Client: The target is a type II toxin-antitoxin system RelE/ParE family toxin: MKPKFEVVFLKQAIDFMASLDSKTKKKVYYNIDKAKLENDPKLFKKLSGEIWEFRTKYNGLQYRLLAFWDKTDKSETLVLSTHGIVKKTDKIPKADIEKATKIRAEYFDQKD

The starting antibody Fv is: VH: QITLKESGPTLVKPTQTLTLTCTFSGFSLSEPGVEVSWIRQPPGKALEWLASILGMFVKFYNPSLKSRLTVTKDTSKNQVVLTMTNMDPVDTATYYCARVEDVYFAYWGQGTLVTVSS VL: DIQMTQSPSSLSTSVGDRVTITCRASQDIRNNLAWYQQKPGKAPKLLIYDATNLQSGVASRFSGSGSGTDFTFTISSLQPEDVATYFCQQGKSYPYTFGQGTKLEIK

Here is the predicted structure of the unmutated complex.
């Protein structure tokens, strides 16, 4: 099986994943792996503008990893995760979308 | 009837790369959510978790050894492979592979002793 | 990393005696603790998971208790076949870590 994209965790996303206990971390990674193989909006979905999110519900909490596409390399499609948040409700704060948008801009500036 | 078996060299010289293979029967590595770990035990010392591979793509490494470890899965051969670079005499240990259930090591291979010496 | 400190390091007692081994985690691991038995030259065998749950096929004389940072493993009546090294393992966080072990012998 070949994945539809590869996932890169940027610094704050790495820190977020490191903060999770083993059971939660495994559930989040398992759902990201499924999203690489399946088109399922319960797992990976466009949020706003260029920002997308990986989604996991576990033990009454919602784990969201905000992300964006990098399709500039013809040999590999990347999804880069900017940071994660934990919520009890479905709504993503505007500040987190703005944070992800800023990280995306910095990423593409550094590629130049 | 879940069984695991480690295979590979029993003697390695310092600086060489160790490659160990874990072969499974009684379950398929392609099943969703299957996790396999490598654990070692130096003679007379505590067990040390080295690495895990979860599902198709997810890998976890002991941070103290991360730069030296690579774990890969070959579902067609029902095998998991551990590679450990730059071996040193302190790496002398029995190396086990194990199937993880939840966060615990429910099924173990018999282990293979790897001695690192000149 | 979460350190697991086990005591005692060795224990010698008589058949039929009650055996108690403790394990302390350096931080809260809730109930994410397992106990293993290892006989010389053999792989570990999982006895207790989630601090208190007996693994299938394990004798009822084995038990576990505790949560948070302090955990206890008990053999209610020691049998000759229980001679082994016992150790705990935390499953809360990577890297998974193990206690140093308790060598159990019969007088």
């Amino acid at each position: 099986m070949k994945p539809k994209f590869e996932v890169v965790f940027l610094k704050q996303a790495i820190d977020f994943m490191a903060s999770l206990d083993s059971k939660t971390k495994k559930k989040v990674y398992y759902n990201i792996d499924k999203a690489k193989l399946e088109n399922d909006p319960k797992l990976f979905k466009k949020l706003s503008g260029e920002i997308w999110e990986f989604r996991t519900k576990y033990n009454g909490l919602q784990y969201r990893l905000l992300a964006f596409w990098d399709k500039t390399d013809k040999s590999e499609t990347l999804v880069l995760s900017t940071h994660g948040i934990v919520k009890k409700t479905d709504k993503i704060p505007k500040a987190d979308i703005e944070k992800a948008t800023k990280i995306r801009a910095e990423y593409f500036d550094q590629k130049d | 009837q879940i069984t695991l078996k480690e295979s590979g060299p029993t003697l390695v010289k310092p600086t060489q790369t160790l490659t160990l293979t874990c072969t499974f029967s009684g379950f398929s590595l392609s099943e969703p959510g299957v996790e396999v770990s490598w654990i070692r035990q130096p003679p007379g010392k505590a067990l040390e978790w080295l690495a895990s591979i979860l599902g198709m793509f997810v890998k976890f490494y002991n941070p103290s050894l991360k730069s030296r470890l690579t774990v890969t899965k070959d579902t067609s051969k029902n095998q998991v492979v551990l590679t450990m670079t730059n071996m040193d005499p302190v790496d002398t240990a029995t190396y086990y592979c194990a199937r993880v259930e939840d966060v615990y090591f429910a099924y173990w291979g018999q282990g293979t002793l790897v001695t690192v010496s000149s | 990393d979460i350190q697991m400190t086990q005591s005692p390091s060795s224990l010698s007692t008589s058949v039929g005696d009650r055996v108690t081994i403790t394990c302390r985690a350096s931080q809260d691991i809730r109930n994410n603790l397992a106990w293993y038995q290892q006989k010389p030259g053999k792989a570990p065998k999982l006895l207790i998971y989630d601090a208190t749950n007996l693994q299938s096929g394990v004798a009822s004389r084995f038990s576990g208790s505790g949560s948070g940072t302090d955990f206890t493993f008990t053999i209610s009546s020691l049998q000759p076949e229980d001679v082994a090294t016992y150790f705990c393992q935390q499953g809360k966080s990577y890297p998974y870590t193990f206690g140093q072990g308790t060598k159990l012998e019969i007088k």

Consultant: All the structures and binding changes discussed here are computational predictions, not experimental observations.

Client: Numbering each chain sequentially, should VH Val103 to Gly be considered a downgrade from the starting design?

Consultant: Yes, a large predicted downgrade. Val103, in CDR-H3, rests against target Lys23. The glycine mutant yields no reliable bound structure, so its contacts are unknown. Removing the side chain may both cost that packing and loosen the loop. Valine stays.

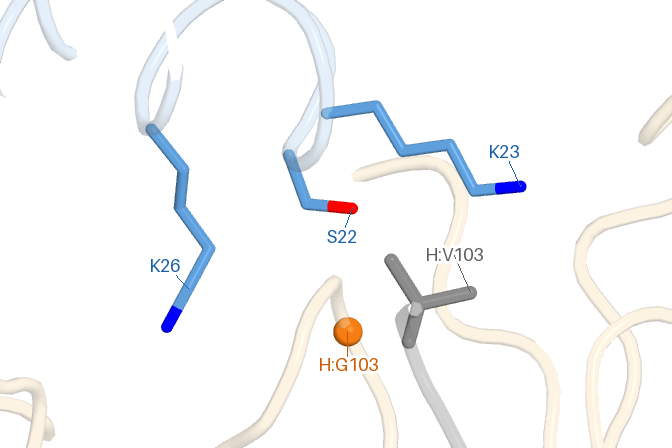
VH Val103 to Gly, with the old side chain in gray, the new residue in orange and target Ser22, Lys23 and Lys26 in blue. Dashes in these pictures mark polar contacts in a single prediction; the discussion ignores those that don't recur across predictions.

Client: Does the VH Leu54 to Tyr mutant outperform the starting design?

Consultant: Yes, it is predicted to bind far better. In CDR-H2, leucine touches only target Lys26. Tyrosine keeps that contact, hydrogen-bonds to the lysine's backbone and reaches target Tyr29. Elsewhere, VH Met56 meets target Leu37, and VL Tyr96 hydrogen-bonds to target Lys26. A ring tipped with a hydroxyl probably suits a site offering both a packing surface and a backbone partner. Tyr54 is carried forward.

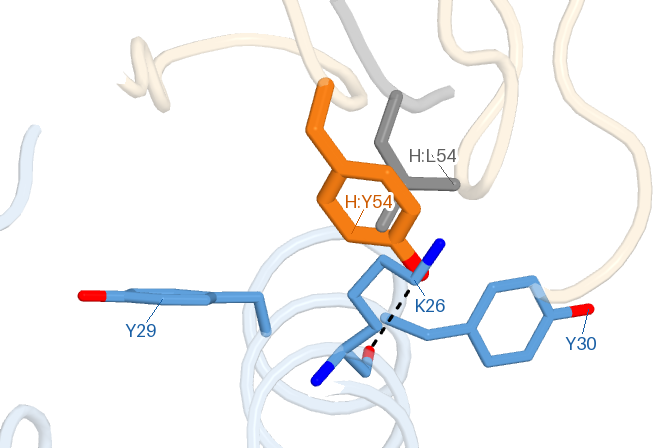
VH Leu54 to Tyr, beside target Lys26, Tyr29 and Tyr30.

Client: Is binding up, down or flat after VH Pro32 to Glu?

Consultant: Down, in the prediction. In the best design so far, this CDR-H1 proline lies against target Tyr30, Asp33, Lys34 and Leu37. Glutamate keeps only Tyr30, adding a hydrogen bond to it, and VH Tyr54 loses its bond to the target backbone. The new polar contact apparently cannot replace the broader packing, so proline stays.

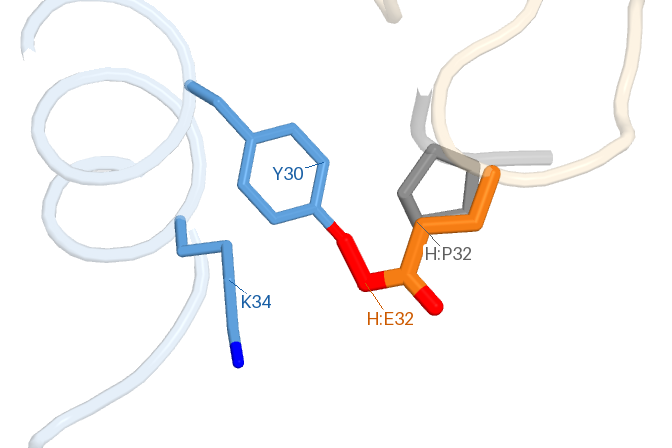
VH Pro32 to Glu near target Tyr30 and Lys34, with the old binder overlaid on the new pose.

Client: Would you label VH Tyr54 to Glu beneficial, detrimental or neutral?

Consultant: Strongly detrimental to modelled binding. No trustworthy pose emerges to compare with tyrosine's hold on target Lys26 and Tyr29. A nearby lysine might seem to invite an acid, but the results for leucine, tyrosine and glutamate suggest that ring packing and the backbone hydrogen bond matter more. Tyrosine remains.

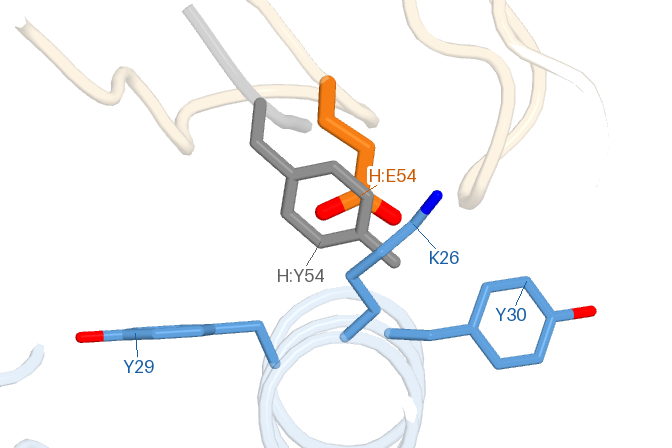
VH Tyr54 to Glu, with target Lys26, Tyr29 and Tyr30.

Client: Is VH Val103 to Leu a downgrade from the best design so far?

Consultant: No, it is predicted to be essentially a lateral move. Leucine leans on target Lys23 as valine does, although that lysine loses its hydrogen bond to VL Asn32 and its salt bridge to VL Asp50. Taken with glycine, this suggests the position needs a hydrophobic side chain but allows some latitude in size. Valine is kept.

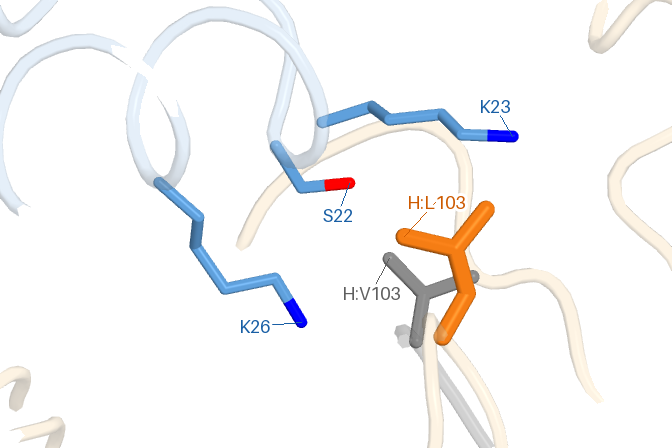
VH Val103 to Leu, alongside target Ser22, Lys23 and Lys26.

Client: Does VL Lys92 to Arg outperform the best design so far?

Consultant: No, they are expected to bind alike. In CDR-L3, both residues touch target Asp21 and hydrogen-bond through their backbone to target Ser22. Arginine adds a salt bridge to Asp21, but VL Arg30 loses its own, so one charge pair seems simply to replace another. Lysine stays.

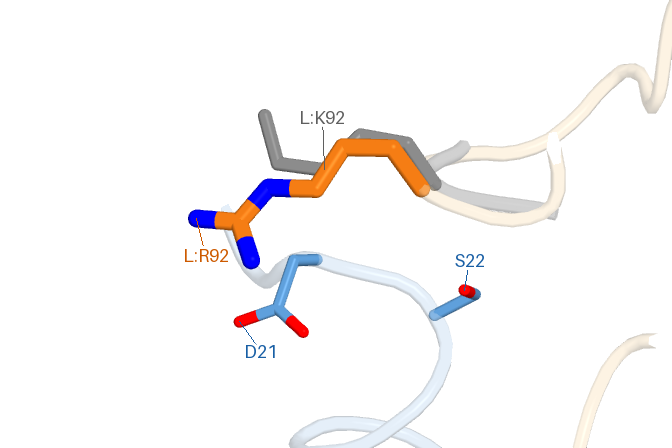
VL Lys92 to Arg, next to target Asp21 and Ser22.

Client: Up, down or flat after VH Met56 to Leu?

Consultant: Predicted binding is up. Both CDR-H2 residues pack against target Asp33 and Leu37 and hydrogen-bond to Asp33 through their backbone. Leucine trades target Pro3 for Met1, and the backbone of neighboring VH Phe57 gains a hydrogen bond to that same aspartate. The branched, less flexible side chain may seat the loop better against the helix. Leu56 is carried forward.

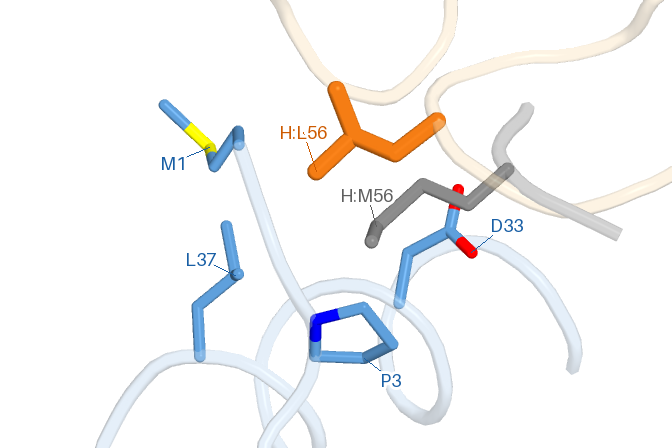
VH Met56 to Leu, among target Met1, Pro3, Asp33 and Leu37.

Client: Choose one label for VH Phe57 to Gln: beneficial, detrimental or neutral.

Consultant: Neutral, as computed. Phenylalanine covers target Pro3, Asp33, Lys36 and Leu37, with its backbone bonded to Asp33. Glutamine instead hydrogen-bonds to target Lys36 and the backbone of Val7. Polar contacts appear to compensate for the lost packing, so a ring seems optional here. The mutation is not adopted.

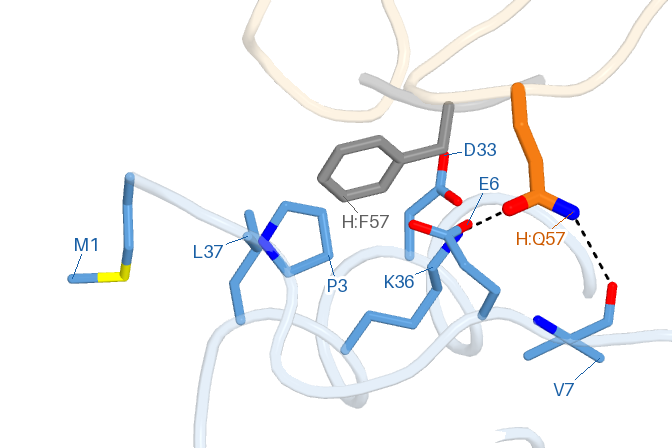
VH Phe57 to Gln, with target residues including Pro3, Val7, Asp33, Lys36 and Leu37.

Client: Should VH Pro32 to Val count as a downgrade?

Consultant: No, modelled binding is about the same. In the best design so far, proline contacts target Tyr30 and Lys34, and valine meets both. Set against glutamate, this points to a preference for a compact nonpolar side chain, with no special need for proline's ring. Proline is retained.

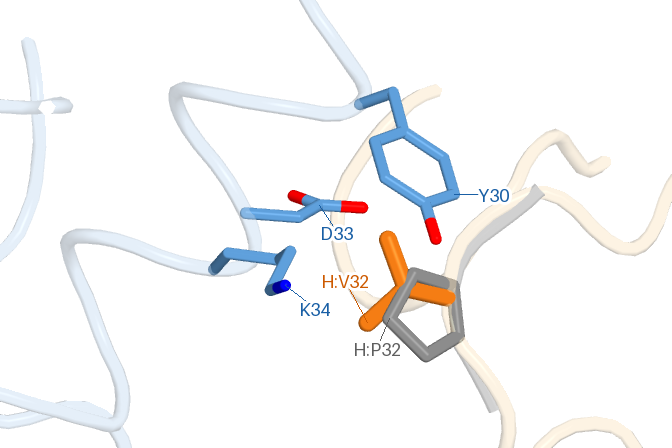
VH Pro32 to Val, beside target Tyr30, Asp33 and Lys34.

Client: Does the VH Glu35 to His mutant outperform the best design so far?

Consultant: No, it is predicted to underperform by a wide margin. This CDR-H1 glutamate forms a salt bridge with target Lys26. Histidine touches and hydrogen-bonds to the lysine but offers no negative charge, which probably contributes to the drop. The lysine also loses contacts with VH Phe60, VL Tyr94 and VL Tyr96. Glutamate stays.

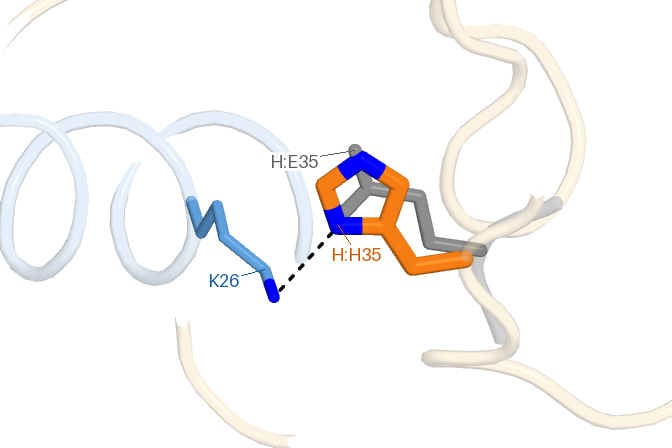
VH Glu35 to His, with target Lys26.

Client: And after VH Glu35 to Asp, is binding up, down or flat?

Consultant: Far down, according to the prediction. Aspartate keeps the salt bridge to target Lys26, so charge alone is not enough. Packing shifts elsewhere: some contacts appear, while VH Pro32, Leu56 and Phe60 lose their packing against target Tyr30, Asp33 and Lys26, respectively. The contacts do not fully explain so large a loss, though a shorter acid may reach the lysine only by disturbing the surrounding fit. Glutamate stays again.

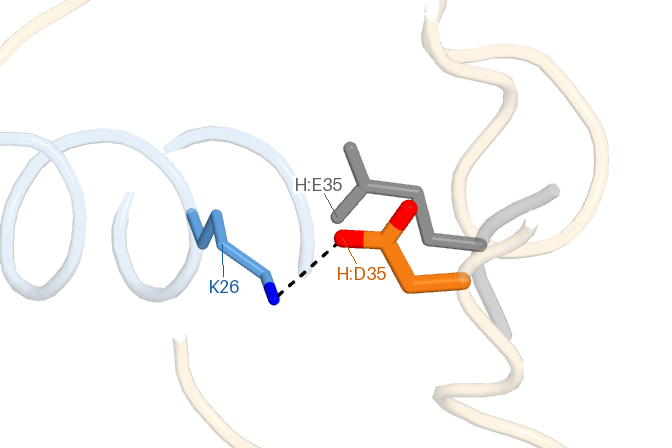
VH Glu35 to Asp, with target Lys26.

Client: Is VH Leu56 to Arg beneficial, detrimental or neutral?

Consultant: Detrimental to predicted binding. Arginine preserves the backbone hydrogen bond to target Asp33 and the contact with Leu37, but gives up leucine's packing against Met1 and Asp33. It forms no salt bridge with the aspartate, so its charge seems to bring nothing in return. Leucine is kept.

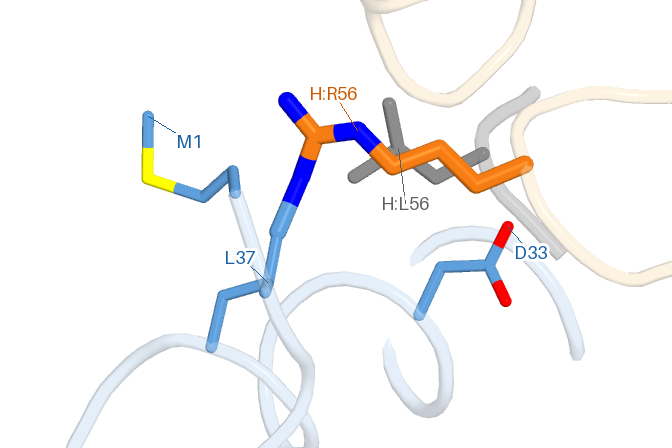
VH Leu56 to Arg, near target Met1, Asp33 and Leu37.

Client: Would VH Phe57 to Asp be a downgrade?

Consultant: No, a predicted upgrade. Phenylalanine's packing and backbone hydrogen bond give way to a salt bridge with target Lys36. VH Leu56 now also touches that lysine, and VH Pro32 gains target Asp33 and Leu37. The new acid sits close to target Glu6 and Asp33, but the gains apparently outweigh any repulsion. Asp57 is carried forward.

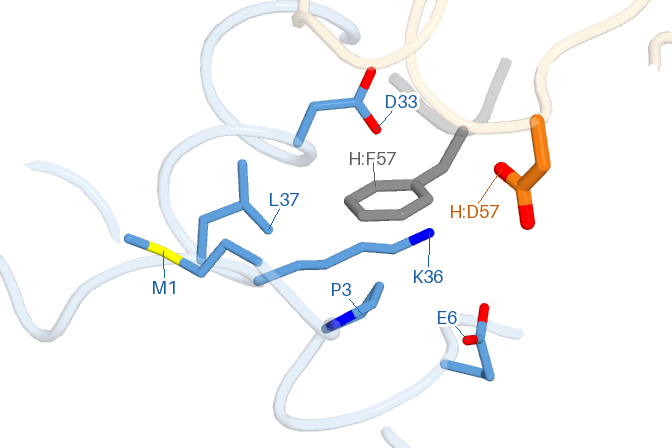
VH Phe57 to Asp, with target residues including Pro3, Glu6, Asp33, Lys36 and Leu37.

Client: Does VL Lys92 to Gln outperform the best design so far?

Consultant: No, their computed binding is similar. Glutamine drops the contact with target Asp21 but keeps the hydrogen bonds to Ser22. Those come from the binder's backbone, which may be why lysine, arginine and glutamine all serve. Lysine remains.

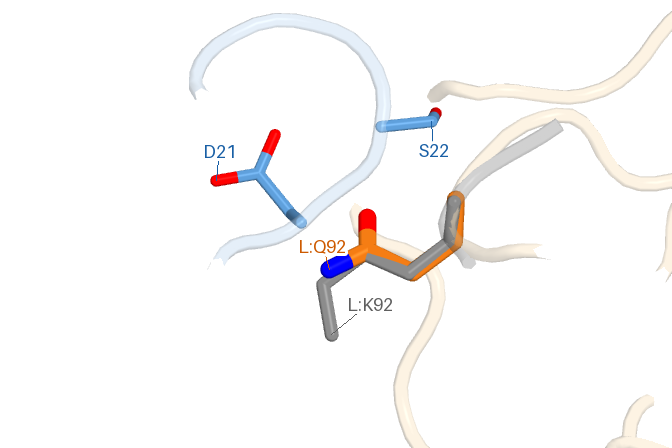
VL Lys92 to Gln, beside target Asp21 and Ser22.

Client: Up, down or flat for VH Leu56 to Asn?

Consultant: Expected binding is sharply down. Leucine sits against target Asp33, Lys36 and Leu37, whereas asparagine meets target Phe9 and Tyr29 in a shifted pose. VH Gly33 gains backbone hydrogen bonds, but VH Tyr54 loses its bond to target Lys26. As with arginine, a polar side chain seems a poor substitute for hydrophobic packing here. Leucine stays.

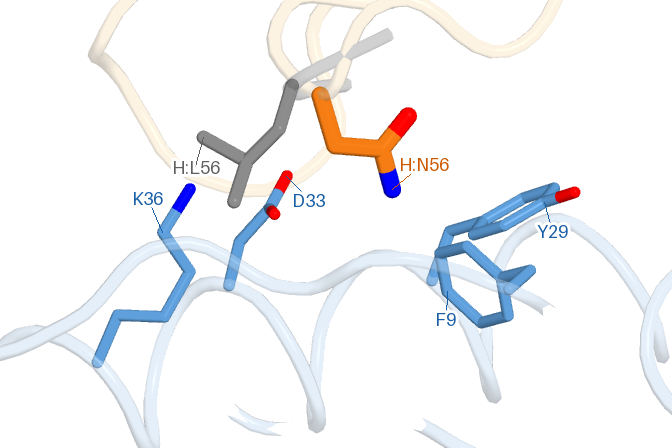
VH Leu56 to Asn near target Phe9, Tyr29, Asp33 and Lys36, with the old binder overlaid on the new pose.

Client: Which design is best overall?

Consultant: The one combining VH Leu54 to Tyr, Met56 to Leu and Phe57 to Asp. It is predicted to bind far better than the start, with a confidently modelled interface.

Its sequence is: VH: QITLKESGPTLVKPTQTLTLTCTFSGFSLSEPGVEVSWIRQPPGKALEWLASIYGLDVKFYNPSLKSRLTVTKDTSKNQVVLTMTNMDPVDTATYYCARVEDVYFAYWGQGTLVTVSS VL: DIQMTQSPSSLSTSVGDRVTITCRASQDIRNNLAWYQQKPGKAPKLLIYDATNLQSGVASRFSGSGSGTDFTFTISSLQPEDVATYFCQQGKSYPYTFGQGTKLEIK

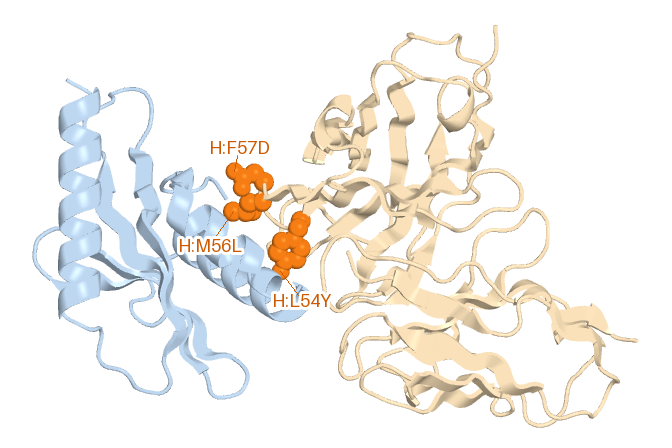
The whole final complex, with the target pale blue, the binder pale orange and the side chains that differ from the start as orange spheres.

Client: What does this target want from a binder?

Consultant: The predictions favor acids facing the lysines of its helix, with close packing around them. VH Glu35 pairs with target Lys26, where length appears to matter as well as charge, and VH Asp57 pairs with target Lys36. VH Asp102 and VL Asp50 pair with target Lys23, although no mutant tests them directly.

For packing, they favor tyrosine at VH 54, leucine at VH 56, a compact nonpolar residue such as proline or valine at VH 32, and valine or leucine at VH 103. VL 92 holds target Ser22 through its backbone and accepts each side chain tried.

They argue against glycine at VH 103, histidine or aspartate at VH 35, arginine or asparagine at VH 56, and glutamate at VH 32 or 54, even with target lysines nearby.